User: What surface does this minibinder cover on its target, a maltose acetyltransferase domain-containing protein from Bacillota?

Target: MNIEEEQQQHILSGAMYNDLTPELVEAREKTDFLTNRYNASFGQSASERQAILKEVLKSVGKNAHSEPTFRCEFGYNISIGDNFYANFDCVMLDGGGIEIGDNVLF

Starting binder: GRVTIDRARASELPDGSVLVDLRYTIESDSGRTRPVDATVILHNVDEESVRESLDEMERRAERSPDQVSVAFRRREGNRRSAVVILIVRNIN

This is the structural model for those sequences.
């Protein structure tokens, strides 16, 4: 009983606590603000939308576009090449790095 | 649309990251086809785990070619998926 309780506490506190540090929570909130702006800008100029992607992503090539709703956990661990297109509800959980090549269609 | 997976490969790069090399063909409702090449590099993943996810993606594509996606898991062993890639989703 005590050993199982200790293991459960370790698993819960260790795994969940690392994902909820103040720095990571703040990073996700900043990213949510940017991706919300990106999705709300649907139908606006391509240059304005491209600028938002450059702010949220580590890097992005020319002519990138995602249908709503694009979501990512942080964004700053994602690099995307030229001519990226994503269909609806693209989700990228970038706790580690993600590098996407040119001309990718999701 | 409908997706046929033509190639799904994973290989480990010298820095320990995993290169995913996908080729698939999208068929529209009108019957037109479009080949897509997708190269993705994933960090903090295991090649074996990535390979298993690609195998699952291929099995799902055979069952439900209008709803194809794949998720890759981080090495850290937590419950969060590393990447969710949606190739085709029939949401209508």
């Amino acid at each position: 009983m005590n050993i199982e309780e200790e293991q459960q506490q370790h698993i819960l506190s260790g795994a969940m606590y690392n994902d909820l540090t103040p720095e990571l929570v703040e990073a996700r909130e900043k990213t949510d603000f940017l991706t919300n702006r990106y999705n709300a800008s649907f139908g606006q100029s391509a240059s304005e939308r491209q600028a938002i992607l450059k702010e949220v992503l580590k890097s992005v090539g020319k002519n990138a576009h995602s249908e709503p709703t694009f979501r990512c956990e942080f964004g700053y661990n994602i690099s995307i090449g030229d001519n990226f297109y994503a269909n609806f509800d693209c989700v990228m959980l970038d706790g580690g790095g993600i590098e996407i090549g040119d001309n990718v269609l999701f | 649309g409908r997706v046929t997976i033509d190639r799904a490969r994973a290989s480990e790069l010298p820095d320990g990251s995993v290169l995913v090399d996908l080729r698939y063909t999208i068929e529209s409702d009108s019957g037109r086809t479009r080949p897509v090449d997708a190269t993705v590099i994933l960090h903090n993943v295991d090649e074996e785990s990535v390979r298993e996810s690609l195998d699952e993606m291929e099995r799902r594509a055979e069952r439900s070619p209008d709803q194809v996606s794949v998720a890759f898991r981080r090495r850290e062993g937590n419950r969060r998926s590393a990447v969710v890639i949606l190739i085709v989703r029939n949401i209508n």

Reply: Mostly the strands and loops from Asp89 to Phe106. Binder Thr39, Ile41 and His43 form backbone hydrogen bonds with target Gly101, Glu99 and Gly97, while nonpolar side chains cover target Ile98, Ile100 and Val104 through Phe106. All structures and binding changes here are computed by a model, not measured.

User: What does Leu13Arg + Ser49Thr + Ala82Ser do in the first round?

Reply: It is predicted to bind more tightly and becomes the incumbent. Binder positions 13 and 49 have no lasting target contact before or after. Ala82 grazes target Leu93, while serine also brushes Asp94, Gly95 and Gly96. A hydroxyl may suit that exposed backbone, but no swap is isolated.

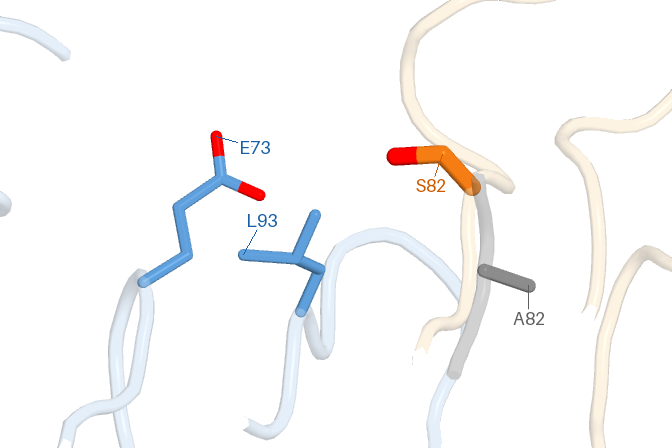
Ala82Ser near target Glu73 and Leu93, with the old side chain gray, the new one orange and target residues blue. Dashes in these pictures mark polar contacts in a single prediction; the description keeps to bonds found in a majority of the models.

User: And Val83Thr + Leu86Ala?

Reply: The pair is predicted to stabilize the complex and is carried forward. Binder position 83 leaves target Ile98 to lie against Leu93 and bond with its backbone. Position 86 trades glancing contacts with target Asp89 through Val91 for packing against Phe106, which binder Val70 now also meets. Together, the swaps may seat this strand better.

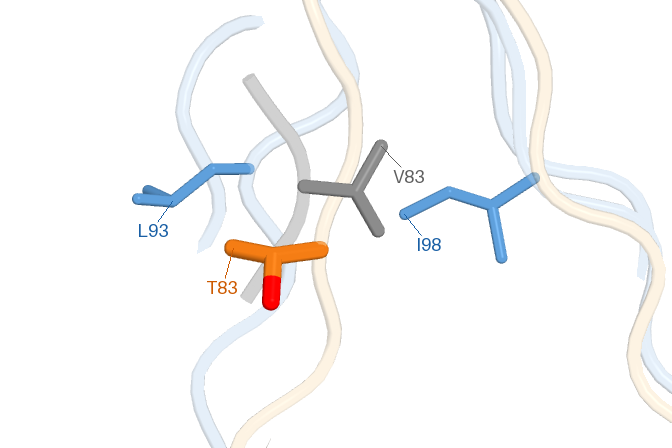
Val83Thr with target Leu93 and Ile98.

User: What about Ser81Gly?

Reply: Predicted binding is about the same, so the incumbent stays. Serine's backbone bond to target Gly95 gives way to light contact with Gly95 and Gly96. A new salt bridge from binder Arg79 to target Asp19 may offset the loss.

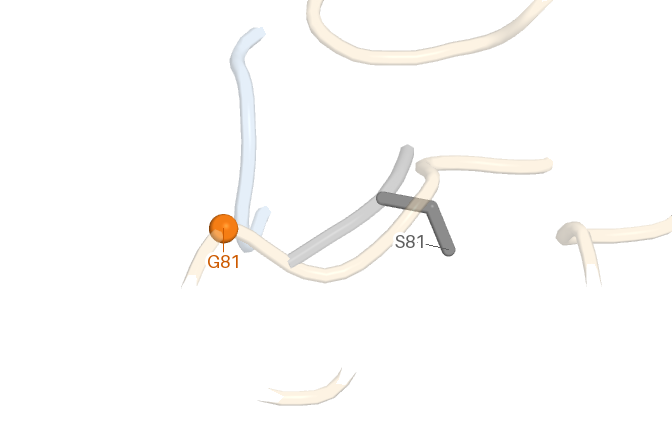
Ser81Gly, with the old binder laid onto the new pose and no target residue close enough to draw.

User: How does Ile85Asn + Ile87Thr fare?

Reply: It is predicted to bind about as well and is not kept. Binder position 85 retains its backbone bond to target Val91, and position 87 still only skims target Asn87 and Phe106. The design tolerates these two polar side chains together, perhaps because the backbone pairing survives.

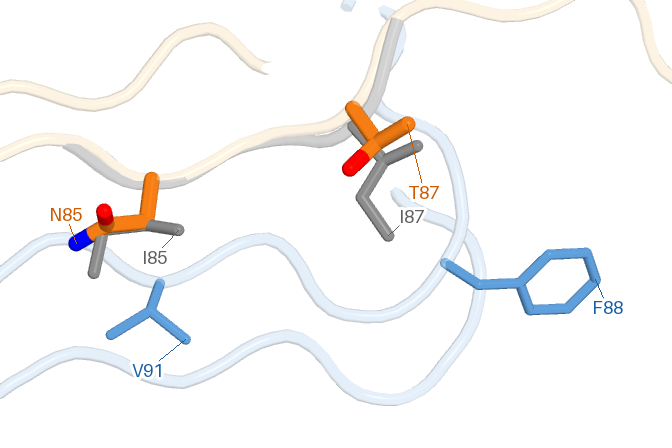
Ile85Asn + Ile87Thr with target Phe88 and Val91.

User: What happens with Arg74Trp + Asn78Glu + Val88Gln?

Reply: By the model, it is far less likely to bind. Binder Arg74 forms a salt bridge with target Glu73 and rests on Leu93; tryptophan does neither. Position 78 makes no stable contact either way, and position 88 moves from grazing target Phe106 to lying against Asn87. Losing arginine plausibly contributes, though the three effects cannot be separated.

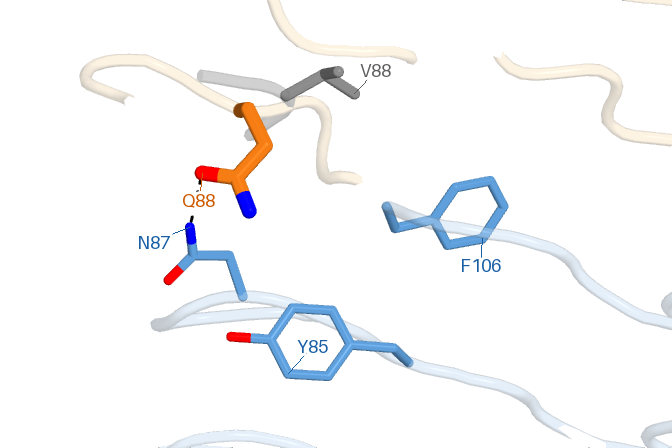
Val88Gln with target Tyr85, Asn87 and Phe106.

User: And Ala86Pro?

Reply: This swap is predicted to destabilize the complex greatly. Proline keeps alanine's contact with target Phe106 and adds Asn87 and Cys90, but the binder shifts, and its Ser82 loses hydrogen bonds to target Gly96 and Gly97. Proline restricts the backbone and lacks an amide hydrogen, so it probably distorts the strand.

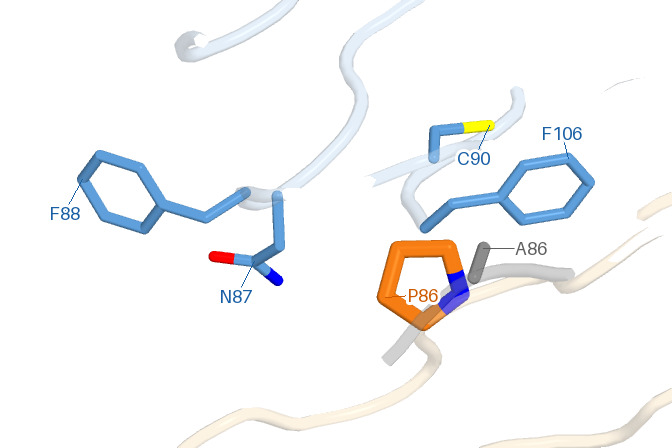
Ala86Pro with target Asn87, Phe88, Cys90 and Phe106.

User: What comes of Tyr24Phe + Ile41Ser + Ile91Val?

Reply: It is predicted to bind far worse, and the model cannot place it reliably. In the incumbent, binder Tyr24 bonds to the backbone of target Leu105, binder Ile41 pairs with and covers target Glu99, and binder Ile91 brushes target Asn87. Removing tyrosine's hydroxyl or isoleucine's bulk could matter, but the new contacts are unknown.

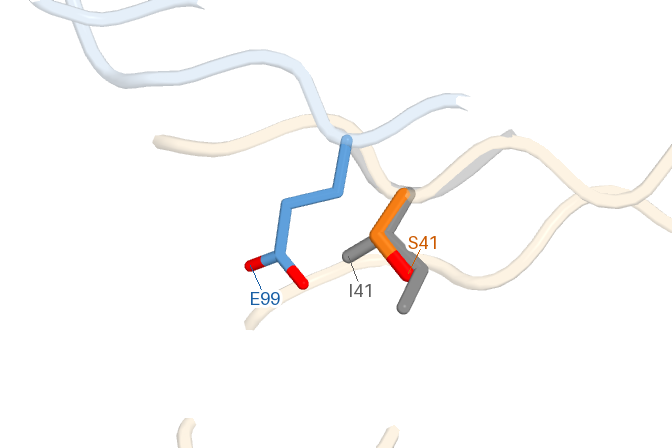
Ile41Ser with target Glu99, the variant laid onto the earlier design's pose.

User: What does Leu42Gln do?

Reply: The variant is predicted to bind much more weakly. Binder Leu42 sits against target Ile98, whereas glutamine only grazes Gly97. A polar amide is probably a poor partner for that hydrophobic side chain.

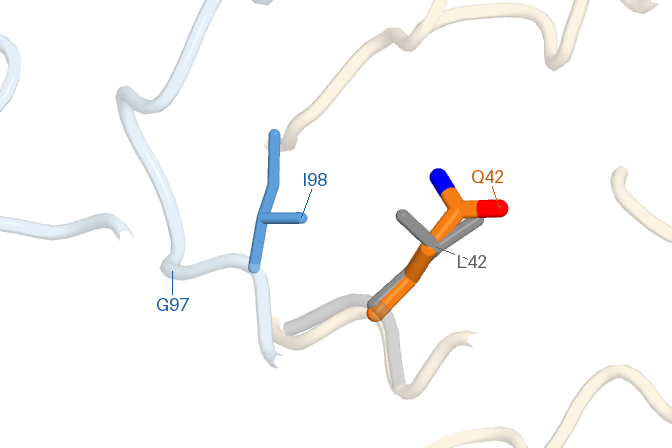
Leu42Gln with target Gly97 and Ile98.

User: How about Gln67Val + Thr83Ser?

Reply: That pair is predicted to bind worse. Binder position 67 stays out of regular contact. Position 83 gives up its packing and backbone bond with target Leu93, instead meeting Ile98 and bonding to Gly96 and Gly97 as the binder moves. Threonine's branched shape may help hold the strand in place, although this round does not isolate it.

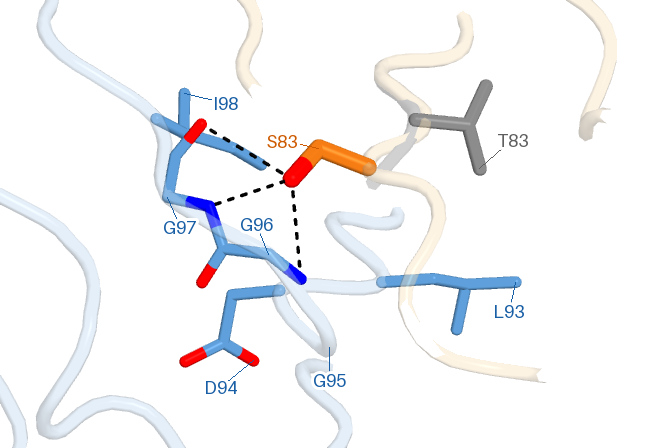
Thr83Ser with target Leu93 through Ile98.

User: And Arg34Phe?

Reply: Modelled binding is essentially unchanged, and the incumbent stands. Binder Arg34 lies against target Leu105, while phenylalanine finds no regular partner, suggesting that this contact is dispensable.

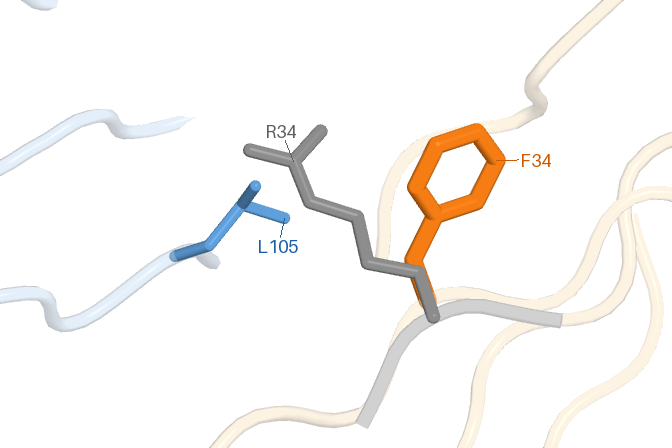
Arg34Phe with target Leu105.

User: What about Asp37Ser?

Reply: The model makes it less likely to bind. Binder Asp37 lightly touches target Asp102, Asn103 and Val104, and serine retains the latter two. That small difference explains little, though elsewhere binder His43 and Asn44 lose target Gly96, and binder Val70 loses target Phe106.

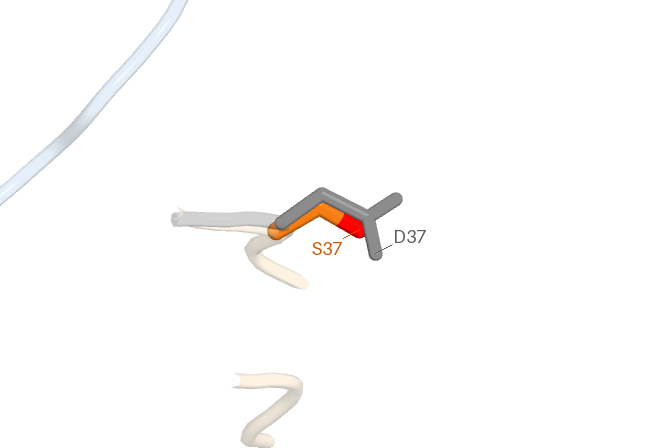
Asp37Ser, with no target residue close enough to draw.

User: How does Arg74Thr fare?

Reply: It is predicted to bind more weakly. Threonine loses both the salt bridge to target Glu73 and the packing against Leu93. Tryptophan lost them too, so this binder loop position seems to benefit from a long, flexible, positive side chain.

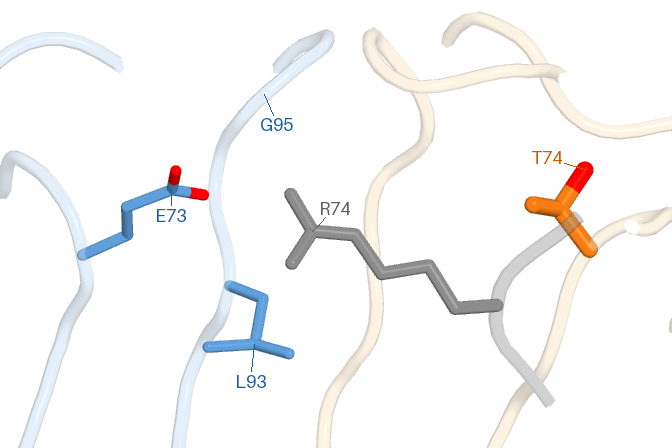
Arg74Thr with target Glu73, Leu93 and Gly95.

User: What happens with Ile26Leu + Val84Leu?

Reply: Predicted binding holds level, so neither is adopted. Binder position 26 skims target Leu105 either way. Position 84 keeps target Met92 and Phe106 but loses Ile98, so this nonpolar patch appears to accept either hydrophobic shape.

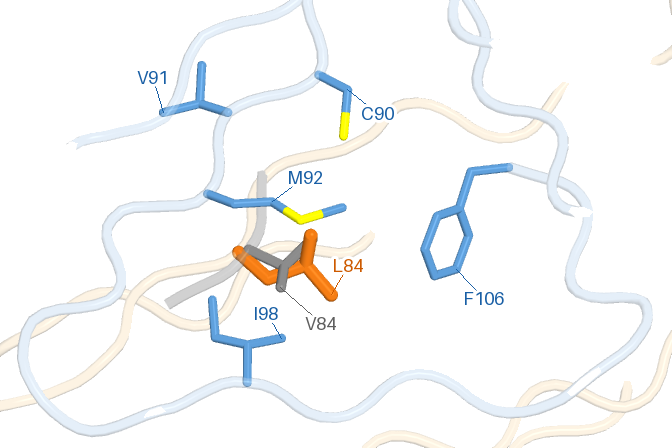
Val84Leu with target Cys90, Val91, Met92, Ile98 and Phe106.

User: And Arg79Pro?

Reply: It is predicted to bind better and becomes the incumbent. Binder Arg79 only brushes target Tyr17, whereas proline settles against both Tyr17 and Asp19. Its ring suits an aromatic neighbor, and its rigidity may steady this binder loop.

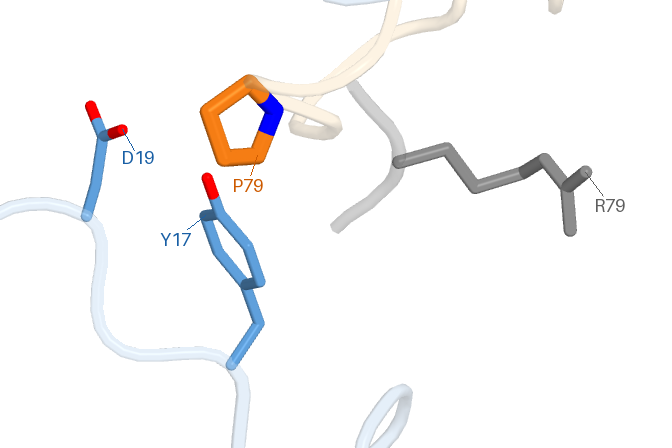
Arg79Pro with target Tyr17 and Asp19, the old binder laid onto the new pose.

User: What does Ile26Leu + Ser81Gly + Ile85Asn do?

Reply: The combination is predicted to destabilize the complex severely. Binder position 26 still grazes target Leu105 and position 85 still pairs with target Val91, but position 81 loses its backbone bond to target Gly95. Each swap appeared in a neutral round earlier, so tolerance seems to depend on the surrounding sequence.

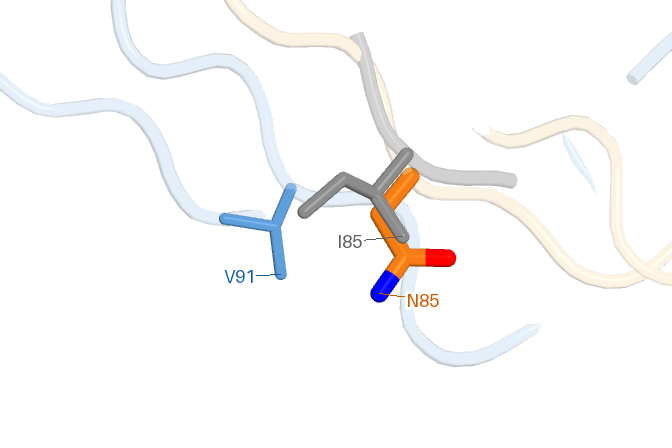
Ile85Asn, from the triple swap, with target Val91.

User: And Ile85Asn alone?

Reply: It is predicted to bind far more weakly. The backbone bond to target Val91 persists, so the contacts do not explain the drop. Asparagine generally favors strands less than isoleucine, yet it was tolerated alongside binder Thr87 and Arg79. Either difference in background could matter.

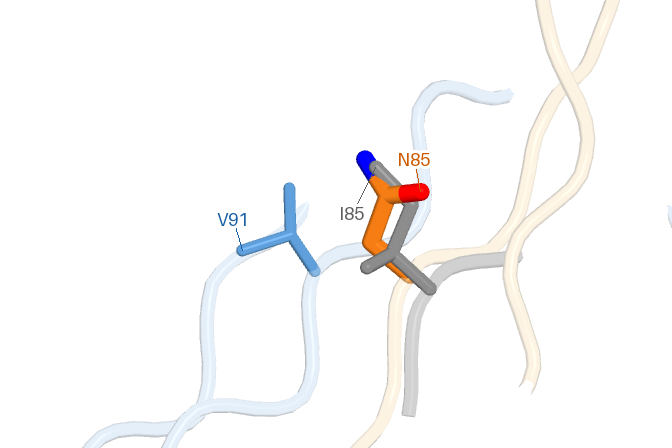
Ile85Asn alone, with target Val91.

User: What about Thr39Ile + Leu42Ser?

Reply: By the model, this pair is much less likely to bind. Binder position 39 keeps its backbone bond to target Gly101, while position 42 loses target Ile98 and merely skims Gly97. The resemblance to Leu42Gln suggests lost hydrophobic packing, though Thr39Ile may contribute.

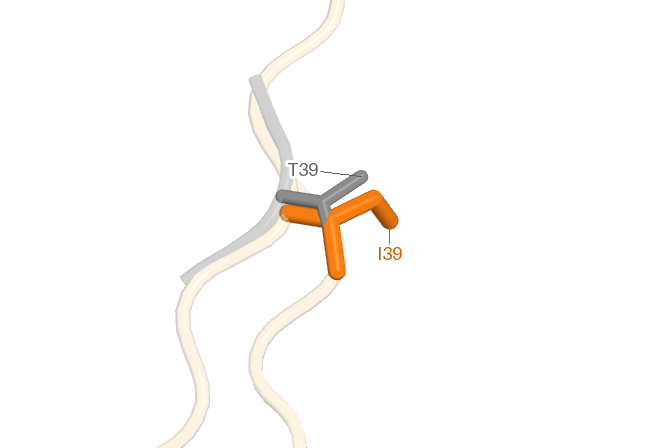
Thr39Ile, with no target residue close enough to draw.

User: Which design comes out best overall?

Reply: The incumbent carrying Leu13Arg + Ser49Thr + Arg79Pro + Ala82Ser + Val83Thr + Leu86Ala. It is predicted to bind far more tightly than the start, with a confidently modelled interface.

Final binder: GRVTIDRARASERPDGSVLVDLRYTIESDSGRTRPVDATVILHNVDEETVRESLDEMERRAERSPDQVSVAFRRREGNPRSSTVIAIVRNIN

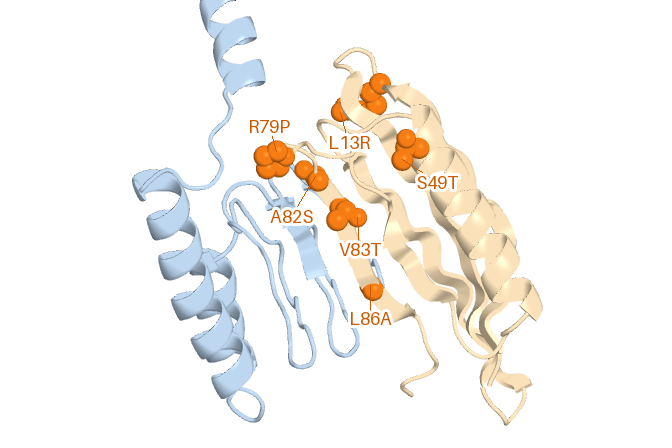
The whole final complex, target pale blue and binder pale orange, with side chains that differ from the start as orange spheres.

User: What does this target want from a binder?

Reply: The predictions favor backbone pairing along two stretches. Binder Thr39, Ile41 and His43 pair with target Gly101, Glu99 and Gly97, and binder Thr83 and Ile85 with target Leu93 and Val91. Between them, the target's glycine loop takes hydrogen bonds from binder Arg80, Ser81 and the small, polar Ser82.

They also favor nonpolar cover: binder Leu42 on target Ile98, valine or leucine at binder position 84 on target Met92 and Phe106, and binder Val70, Ala86 and Val88 around that same phenylalanine. In the binder's loops, they prefer a long arginine at 74 reaching target Leu93 and proline at 79 against target Tyr17.

By the model, the binder should avoid polar residues at 42, proline within the strand at 86, serine at 37 and the lone Ile85Asn swap. With less certainty, since their swaps came in groups, Tyr24, Ile41 and Thr83 are also worth keeping.